Designing a minibinder against a YokE-like PH domain

A phenylalanine in a loop, with a tryptophan nearby and acidic side chains around it, was the most distinctive residue of this site. The target was a YokE-like PH domain-containing protein from Bacillota, possibly one domain of a longer chain, and the binder was a helical miniprotein of 87 residues.

Target sequence: MTYEELRRLAKQTNWEKSRLLFILLKKVMELLREDDFKNSYVRHLFNDENNELELYILSTKNKLFAARYLYNAKTSQITVYDLTAVEKTELTESAEGDKVLTVTFTDGAVIRLNSRENYDNEHKNFLIDFTRDLIDLA

Starting binder sequence: MSEEKREQAVSNTLAYAYLSRRIQIAVARIAVLGKAIKAVAESGGGSPEREAALKRLIRQYEDSVKGLKSFQKNLREVIASMRRLAA

Here is the predicted structure of the unmutated complex.
Amino acid sequence: MTYEELRRLAKQTNWEKSRLLFILLKKVMELLREDDFKNSYVRHLFNDENNELELYILSTKNKLFAARYLYNAKTSQITVYDLTAVEKTELTESAEGDKVLTVTFTDGAVIRLNSRENYDNEHKNFLIDFTRDLIDLA
Amino acid sequence: MSEEKREQAVSNTLAYAYLSRRIQIAVARIAVLGKAIKAVAESGGGSPEREAALKRLIRQYEDSVKGLKSFQKNLREVIASMRRLAA
């Protein structure tokens, strides 16, 4: 998702995960200049079966910001990965046709994003677009 | 209307449009998947390929229903917010 798409979704709407997404976006934007925002992907946005929400943001400064909302603690956590330290990027398709991005870093860290986790078929396209920009930045 | 209330009204309108479009797409997809499931179920045989195709389609159908329920729940919250802002 572009910054404008993400901002429109995360603005002060009165549905719970949009409010939480705004909290995550605001925290990341304390560390990231708007001009450096390249792309984003949201995990679990339309999944009401779990208390999870994650926001991934690609920076033109070759950083990946992973923001997670911790429902039980009511806090957020931000992890910053160096895209120049990516060892392998894999985009696969599950048996059910979902897109799965796996990013392995040289230090052994692994990020795995599955488009099924949103229960919204359009998130396949968001994940593909995010993967293209990640490859270009890695 | 204050600038803050105006910004919130614009945000609610965009969220309403976004969620309404997601609902429309999900309803259309569920209809397509329902027809596909019926067609595969009526194709006869009992091959492992047919059973795998049915399981895949049913999973996609169920996932789309979960998404639709989430979109509808979230849209109700946006409508409630729009009503509070107008009061």
């Amino acid at each position: 998702m572009t910054y404008e798409e993400l901002r429109r979704l995360a603005k002060q709407t009165n549905w719970e995960k949009s409010r939480l997404l705004f909290i995550l976006l605001k925290k990341v934007m304390e560390l990231l200049r708007e001009d450096d925002f390249k792309n984003s992907y949201v995990r679990h946005l339309f999944n009401d079966e779990n208390n999870e929400l994650e926001l991934y943001i690609l920076s033109t400064k070759n950083k990946l910001f992973a923001a997670r909302y911790l429902y039980n603690a009511k806090t957020s956590q931000i992890t910053v990965y160096d895209l120049t330290a990516v060892e392998k990027t894999e985009l696969t398709e599950s048996a059910e046709g979902d897109k799965v991005l796996t990013v392995t870093f040289t230090d052994g860290a692994v990020i795995r994003l599955n488009s099924r986790e949103n229960y919204d078929n359009e998130h396949k396209n968001f994940l593909i677009d995010f993967t293209r920009d990640l490859i270009d930045l890695a | 209307m204050s600038e803050e209330k105006r910004e919130q009204a614009v945000s609610n309108t965009l969220a309403y449009a976004y969620l309404s479009r997601r609902i429309q797409i999900a309803v259309a997809r569920i209809a397509v998947l329902g027809k596909a499931i019926k067609a595969v179920a009526e194709s006869g045989g009992g091959s492992p390929e047919r059973e795998a195709a049915l399981k895949r389609l049913i999973r996609q159908y169920e996932d789309s229903v979960k998404g639709l329920k989430s979109f509808q729940k979230n849209l109700r919250e946006v409508i409630a917010s729009m009503r509070r802002l107008a009061a």

All structures and binding effects here were computed, and only experiments could confirm them.

In the starting model, the target's Phe46 met Tyr18 and Leu19 from the binder's first helix, and Ser70 and Phe71 from its second. The target's Trp15 lay against binder residues Asn74 and Glu77. Salt bridges joined the binder's Arg22, Arg59, Asp63 and Lys66 to the target's Asp120, Glu96, Arg116 and Glu49, respectively. Each design was made by substitution in the running best and compared with it.

1. Phenylalanine in place of Asn74, on the binder's second helix, was predicted to be deleterious. The asparagine had rested against the target's Trp15, and the ring reached both Trp15 and Phe46. Elsewhere, hydrogen bonds formed to the target's Asn14 and Asn121, while binder Ser70 lost its bond to Asp48 and binder Leu14 left Arg8. Those losses may have outweighed the added aromatic contact in this setting. The starting sequence remained the running best.

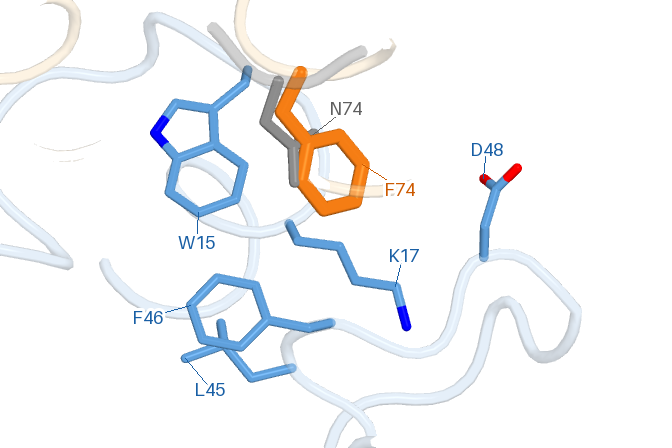
Phenylalanine in place of Asn74 near Trp15, Phe46 and Asp48, with the old side chain gray, the new one orange and target residues blue. Throughout, dashed lines are the polar contacts of just the one model drawn; only those that persist from model to model count as bonds in the text.

2. Lysine in place of Phe71, also on the second helix, was predicted to be beneficial. The phenylalanine had touched the target's Phe46 and Asp120, but had no charge to offer the aspartate. Lysine kept the Phe46 contact and formed a salt bridge with Asp120, probably suiting both neighbours because it has a hydrocarbon stem and a positive tip. The binder's Tyr18 also moved from Phe46 to Trp15, and its Leu14 left Arg8. This design became the running best.

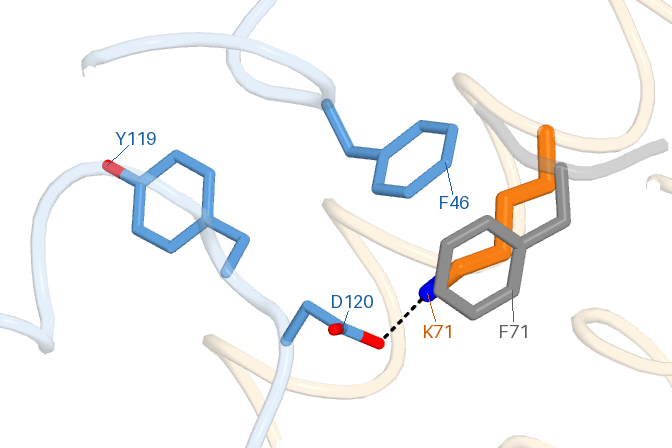
Lysine in place of Phe71, with the target's Phe46, Tyr119 and Asp120.

3. With histidine in place of Lys66 on the second helix, the predicted effect was deleterious. Both side chains lay against the target's Glu49 and Tyr119, but only lysine made a salt bridge with Glu49. Histidine is shorter and mostly uncharged at neutral pH, so the missing ion pair was a likely cost. The binder's Ser11, Asn12 and Ala15 also lost their contacts with the target's Lys11, Asn14 and Gln12. Lys66 was retained.

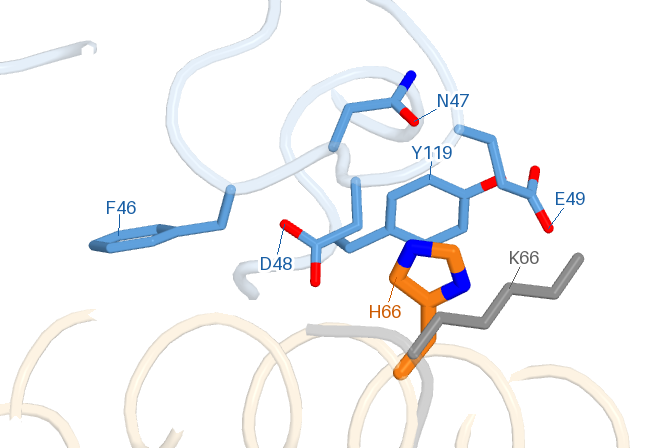
Histidine in place of Lys66, beside the target's Asp48, Glu49 and Tyr119.

4. Aspartate in place of Glu77, farther along the second helix, was predicted to be neutral. The glutamate had hydrogen-bonded to the backbone of the target's Glu16, whereas the shorter aspartate only grazed Asn14. The same first-helix contacts disappeared as in design 3, suggesting that neither they nor this backbone bond counted for much. The running best kept Glu77.

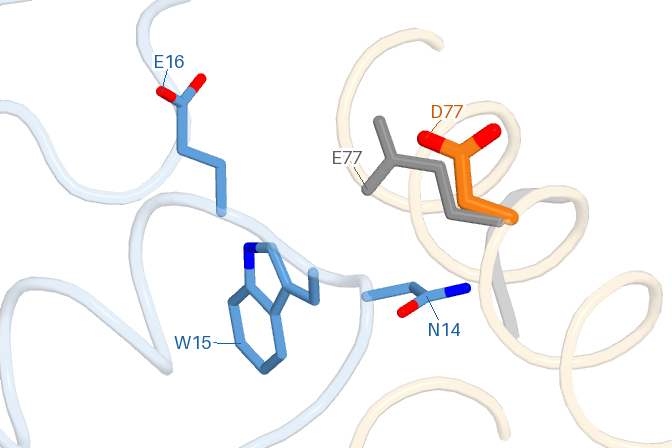
Aspartate in place of Glu77, near the target's Asn14, Trp15 and Glu16.

5. Tyrosine in place of Gly67, in the middle of the second helix, was predicted to be strongly deleterious. The glycine had sat just within reach of the target's Phe46 and Tyr119. With tyrosine, the binder could not be placed reliably, so no new contacts could be read. Glycine's lack of a side chain probably let the helix approach closely, leaving too little room for a ring. Gly67 stayed.

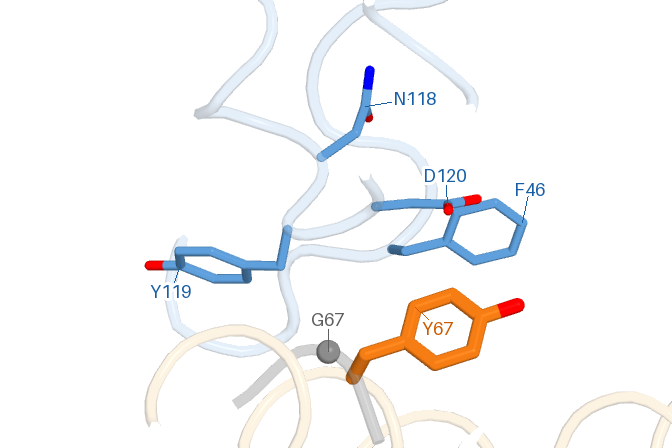
Tyrosine in place of Gly67, with the target's Phe46, Tyr119 and Asp120.

6. Glutamate in place of Gln8, early in the first helix, gave a neutral prediction. A hydrogen bond to the target's Asn14 was exchanged for contact with Thr13. This edge of the interface seemed to accept either an amide or an acid of similar size, and the substitution was not carried forward.

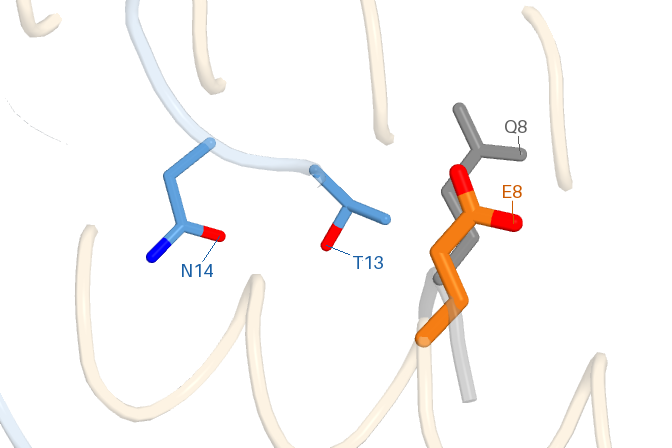
Glutamate in place of Gln8, beside the target's Thr13 and Asn14.

7. Glutamate in place of the binder's Lys71 was predicted to be strongly deleterious. The lysine had lain against the target's Phe46 and paired with Asp120, and the variant yielded no trustworthy binding arrangement. Reversing the charge would have put one carboxylate beside another, so repulsion from Asp120 was a plausible cause. The running best was unchanged.

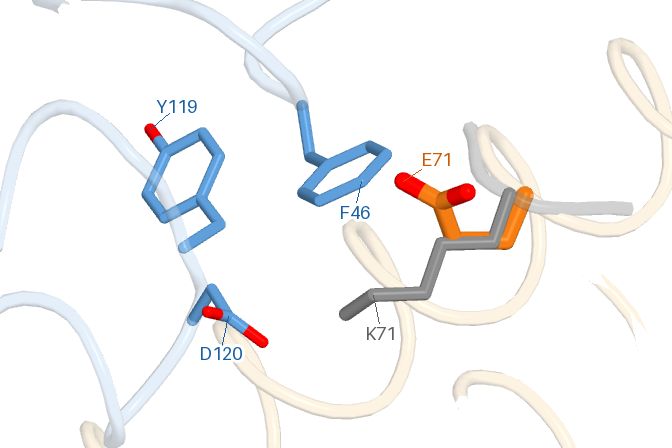
Glutamate in place of Lys71, laid onto the earlier design's pose near the target's Phe46, Tyr119 and Asp120.

8. Leucine in place of the same Lys71 was predicted to be deleterious. It preserved the contact with the target's Phe46 but could not form the salt bridge with Asp120. New contacts from binder Tyr18 to Gln12 and binder Val78 to Trp15 did not compensate. The series suggested a preference based on charge: positive lysine did best, uncharged phenylalanine and leucine fell behind it, and negative glutamate did worst. Lys71 was kept.

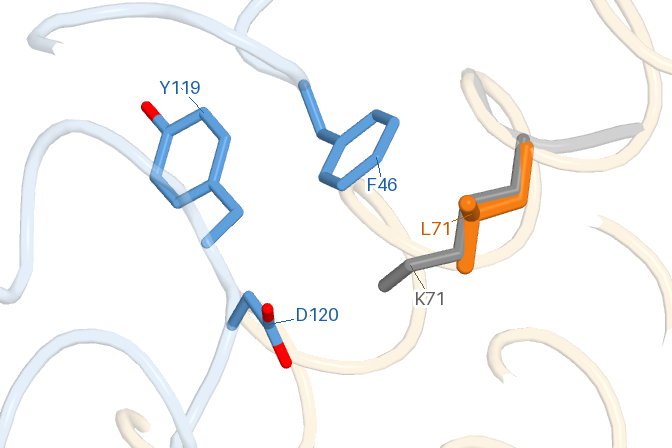
Leucine in place of Lys71, with the target's Phe46, Tyr119 and Asp120.

9. For alanine in place of Ser81, near the end of the second helix, the prediction was beneficial. The serine had touched and hydrogen-bonded to the target's Asn14, which the alanine only brushed. The contacts therefore did not explain the gain. Alanine favors helices more than serine does and may have steadied this segment. Ala81 joined Lys71 in the running best.

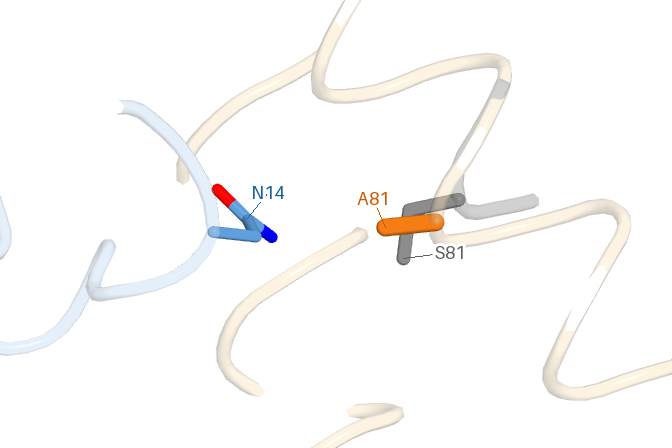
Alanine in place of Ser81, next to the target's Asn14.

10. Histidine in place of Tyr18, on the first helix, was predicted to be deleterious. The tyrosine had spanned a hydrophobic patch formed by the target's Leu9, Trp15 and Phe46. Histidine gave this up for contact and a hydrogen bond with Gln12, and binder Arg22 no longer rested against Glu122. The smaller, more polar ring probably covered the patch too poorly. Tyr18 remained.

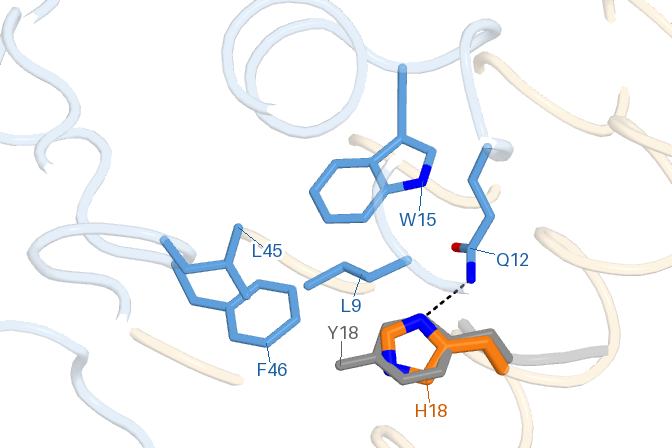
Histidine in place of Tyr18, among the target's Leu9, Gln12, Trp15 and Phe46.

11. Aspartate in place of Arg56 and arginine in place of Lys66, both on the second helix, were together predicted to be deleterious. Asp56 still touched the target's Glu96, now setting an acid against an acid. Arg66 maintained the Glu49 salt bridge and the Tyr119 contact, but came close to the target's positive Arg116. Either pairing of like charges could have contributed, and the design did not separate them. Neither substitution was kept.

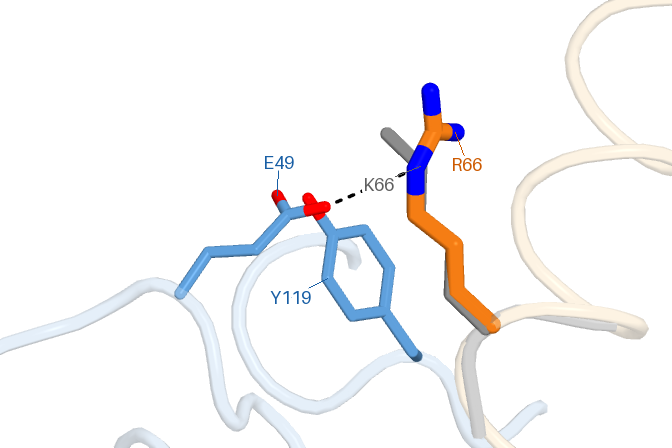
Arginine in place of Lys66, with the target's Glu49 and Tyr119.

12. Valine in place of Thr13, on the binder's first helix, was predicted to be neutral. Neither residue made a steady contact with the target. Exchanging a hydroxyl for a methyl group away from the interface apparently mattered little, and the running best kept its threonine.

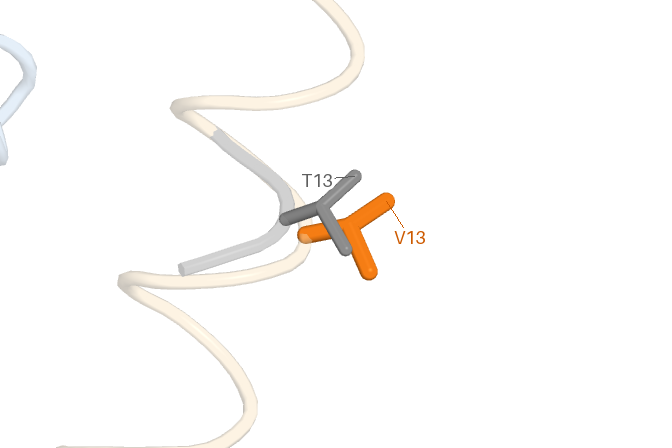
Valine in place of Thr13, with no target residue close enough to be drawn.

13. Asparagine in place of Arg59, combined with glutamate in place of Lys71, was predicted to be strongly deleterious. On the second helix, Arg59 had formed salt bridges with the target's Glu96 and Asp98 despite lying near Arg116, while Lys71 had paired with Asp120. The variant had no dependable modelled position. Glu71 alone had done similar damage in design 7, so the cost of Asn59 could not be judged. Both substitutions were dropped.

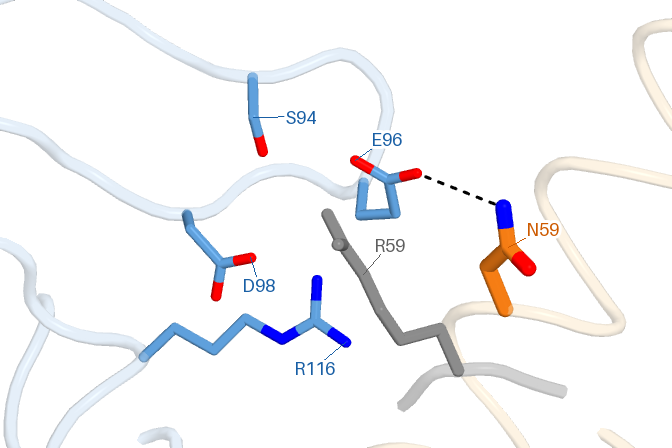
Asparagine in place of Arg59, near the target's Glu96, Asp98 and Arg116.

14. A design with asparagine in place of Tyr18 and glutamine in place of Val78 also drew a strongly deleterious prediction. Tyr18 on the first helix had covered the target's Leu9, Trp15 and Phe46, and Val78 on the second had touched Asn14 and Trp15. How the variant would sit was left uncertain. Polar amides probably served this hydrophobic surface badly, in keeping with design 10, although the blame could not be divided between them. The running best stood.

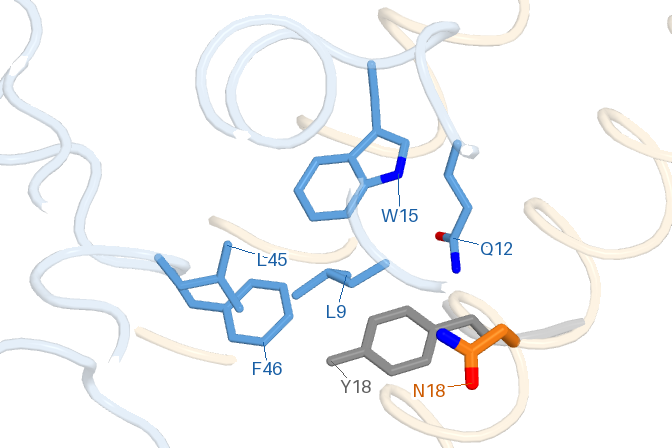
Asparagine in place of Tyr18, laid onto the earlier design's pose near the target's Leu9, Trp15 and Phe46.

15. Lysine in place of Arg22 on the first helix, with phenylalanine in place of Asn74 on the second, was predicted to be beneficial. Lys22 preserved the arginine's salt bridges to the target's Asp120 and Glu122, and lay against Phe46 and Asp120 instead of Glu122. Where Asn74 had touched only Trp15, Phe74 also met Glu16, Lys17 and Phe46. Elsewhere, binder Leu19 gained contact with Phe46, Lys71 settled against Asp120 and Arg21 paired with Glu122, while Arg29 lost a hydrogen bond to Asn121. Phe74 had been unfavorable in design 1, before Lys71 and Ala81 were present, and Lys22 was never tried alone. The gain thus belonged to the pair in this background, and both entered the running best.

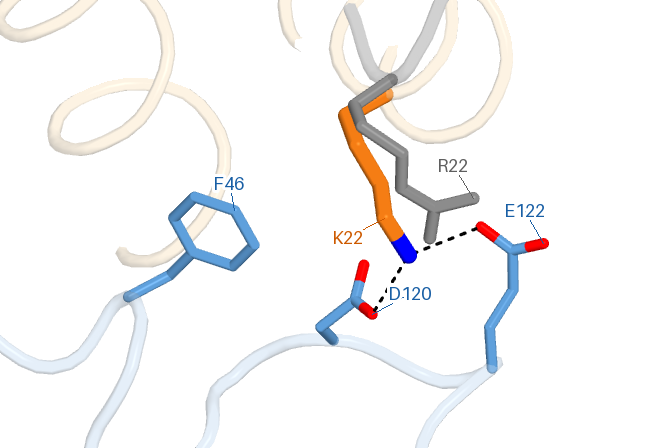
Lysine in place of Arg22, with the target's Phe46, Asp120 and Glu122.

16. Lysine in place of Leu19, on the first helix, was predicted to be strongly deleterious. The leucine had nestled against the target's Trp15 and Phe46. With lysine the binder shifted, and the new side chain only skimmed the target's Arg8, Leu9, Gln12 and Ser18. Binder Ala15 moved from Gln12 to Lys11, binder Tyr18 picked up Glu5 and Arg8, and hydrogen bonds to Lys11 and Asn14 were lost. Unlike position 71, this position had shown no acidic partner, so burying a charge there was probably too costly. Leu19 was retained.

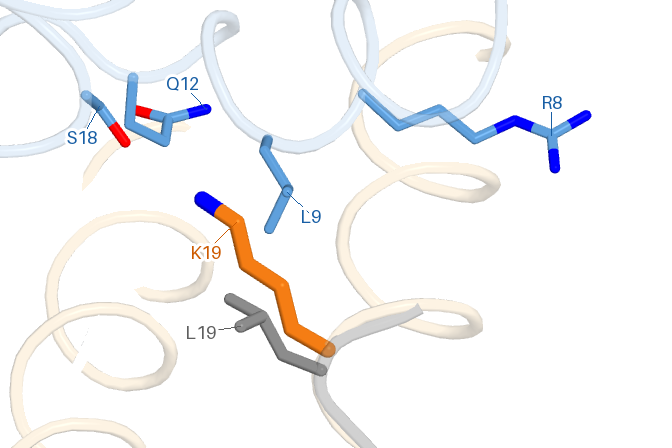
Lysine in place of Leu19, with the old binder laid onto the new pose near the target's Arg8, Leu9, Gln12 and Ser18.

17. Aspartate in place of Gln60, on the second helix, came out neutral in the prediction. The glutamine's hydrogen bond to the backbone of the target's Glu96 disappeared, and the aspartate lay near the similarly charged Asp98. Both changes looked unfavorable, so the contacts did not account for this tolerance. Gln60 stayed.

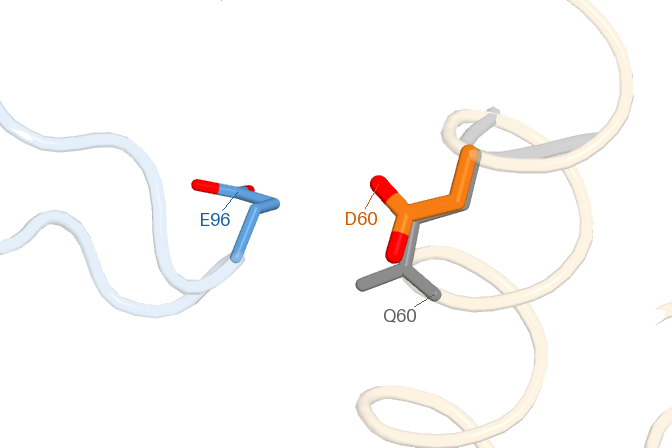
Aspartate in place of Gln60, beside the target's Glu96.

The best design overall was design 15, which carried Lys22, Lys71, Phe74 and Ala81. It was predicted to be a large improvement on the start, and its interface was modelled with confidence.

Final binder sequence: MSEEKREQAVSNTLAYAYLSRKIQIAVARIAVLGKAIKAVAESGGGSPEREAALKRLIRQYEDSVKGLKSKQKFLREVIAAMRRLAA

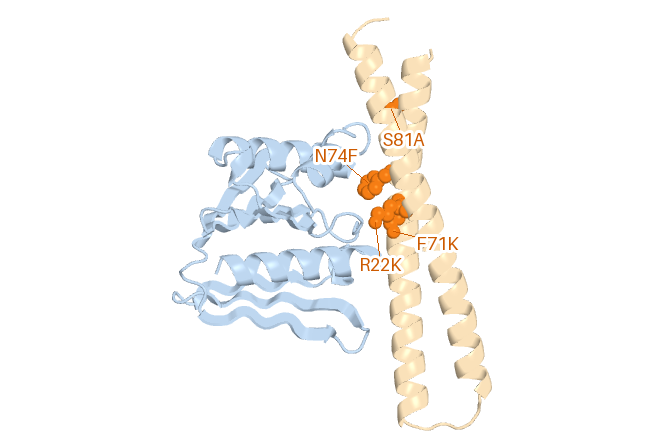
The whole final complex, with the target pale blue, the binder pale orange and the side chains that differ from the start as orange spheres.

The predictions favored a binder that covered the target's Trp15 and Phe46 with hydrophobic side chains: a large aromatic at position 18, leucine at 19 and, in the final combination, phenylalanine at 74 alongside Val78. Around that centre they favored positive charges facing the target's acids. Lys71 against Asp120 was the clearest case, followed by Lys66 against Glu49. Lys22 and Arg59 also made salt bridges, though their separate contributions were not isolated. Glycine suited the close approach at position 67, and alanine was preferred to serine at 81, while positions 8, 13, 60 and 77 tolerated the substitutions tried. The changes to avoid, on these predictions, were a smaller polar residue at 18, a charge at 19, a bulky ring at 67, and loss of the positive charge at 66 or 71, above all its reversal beside the target's Asp120.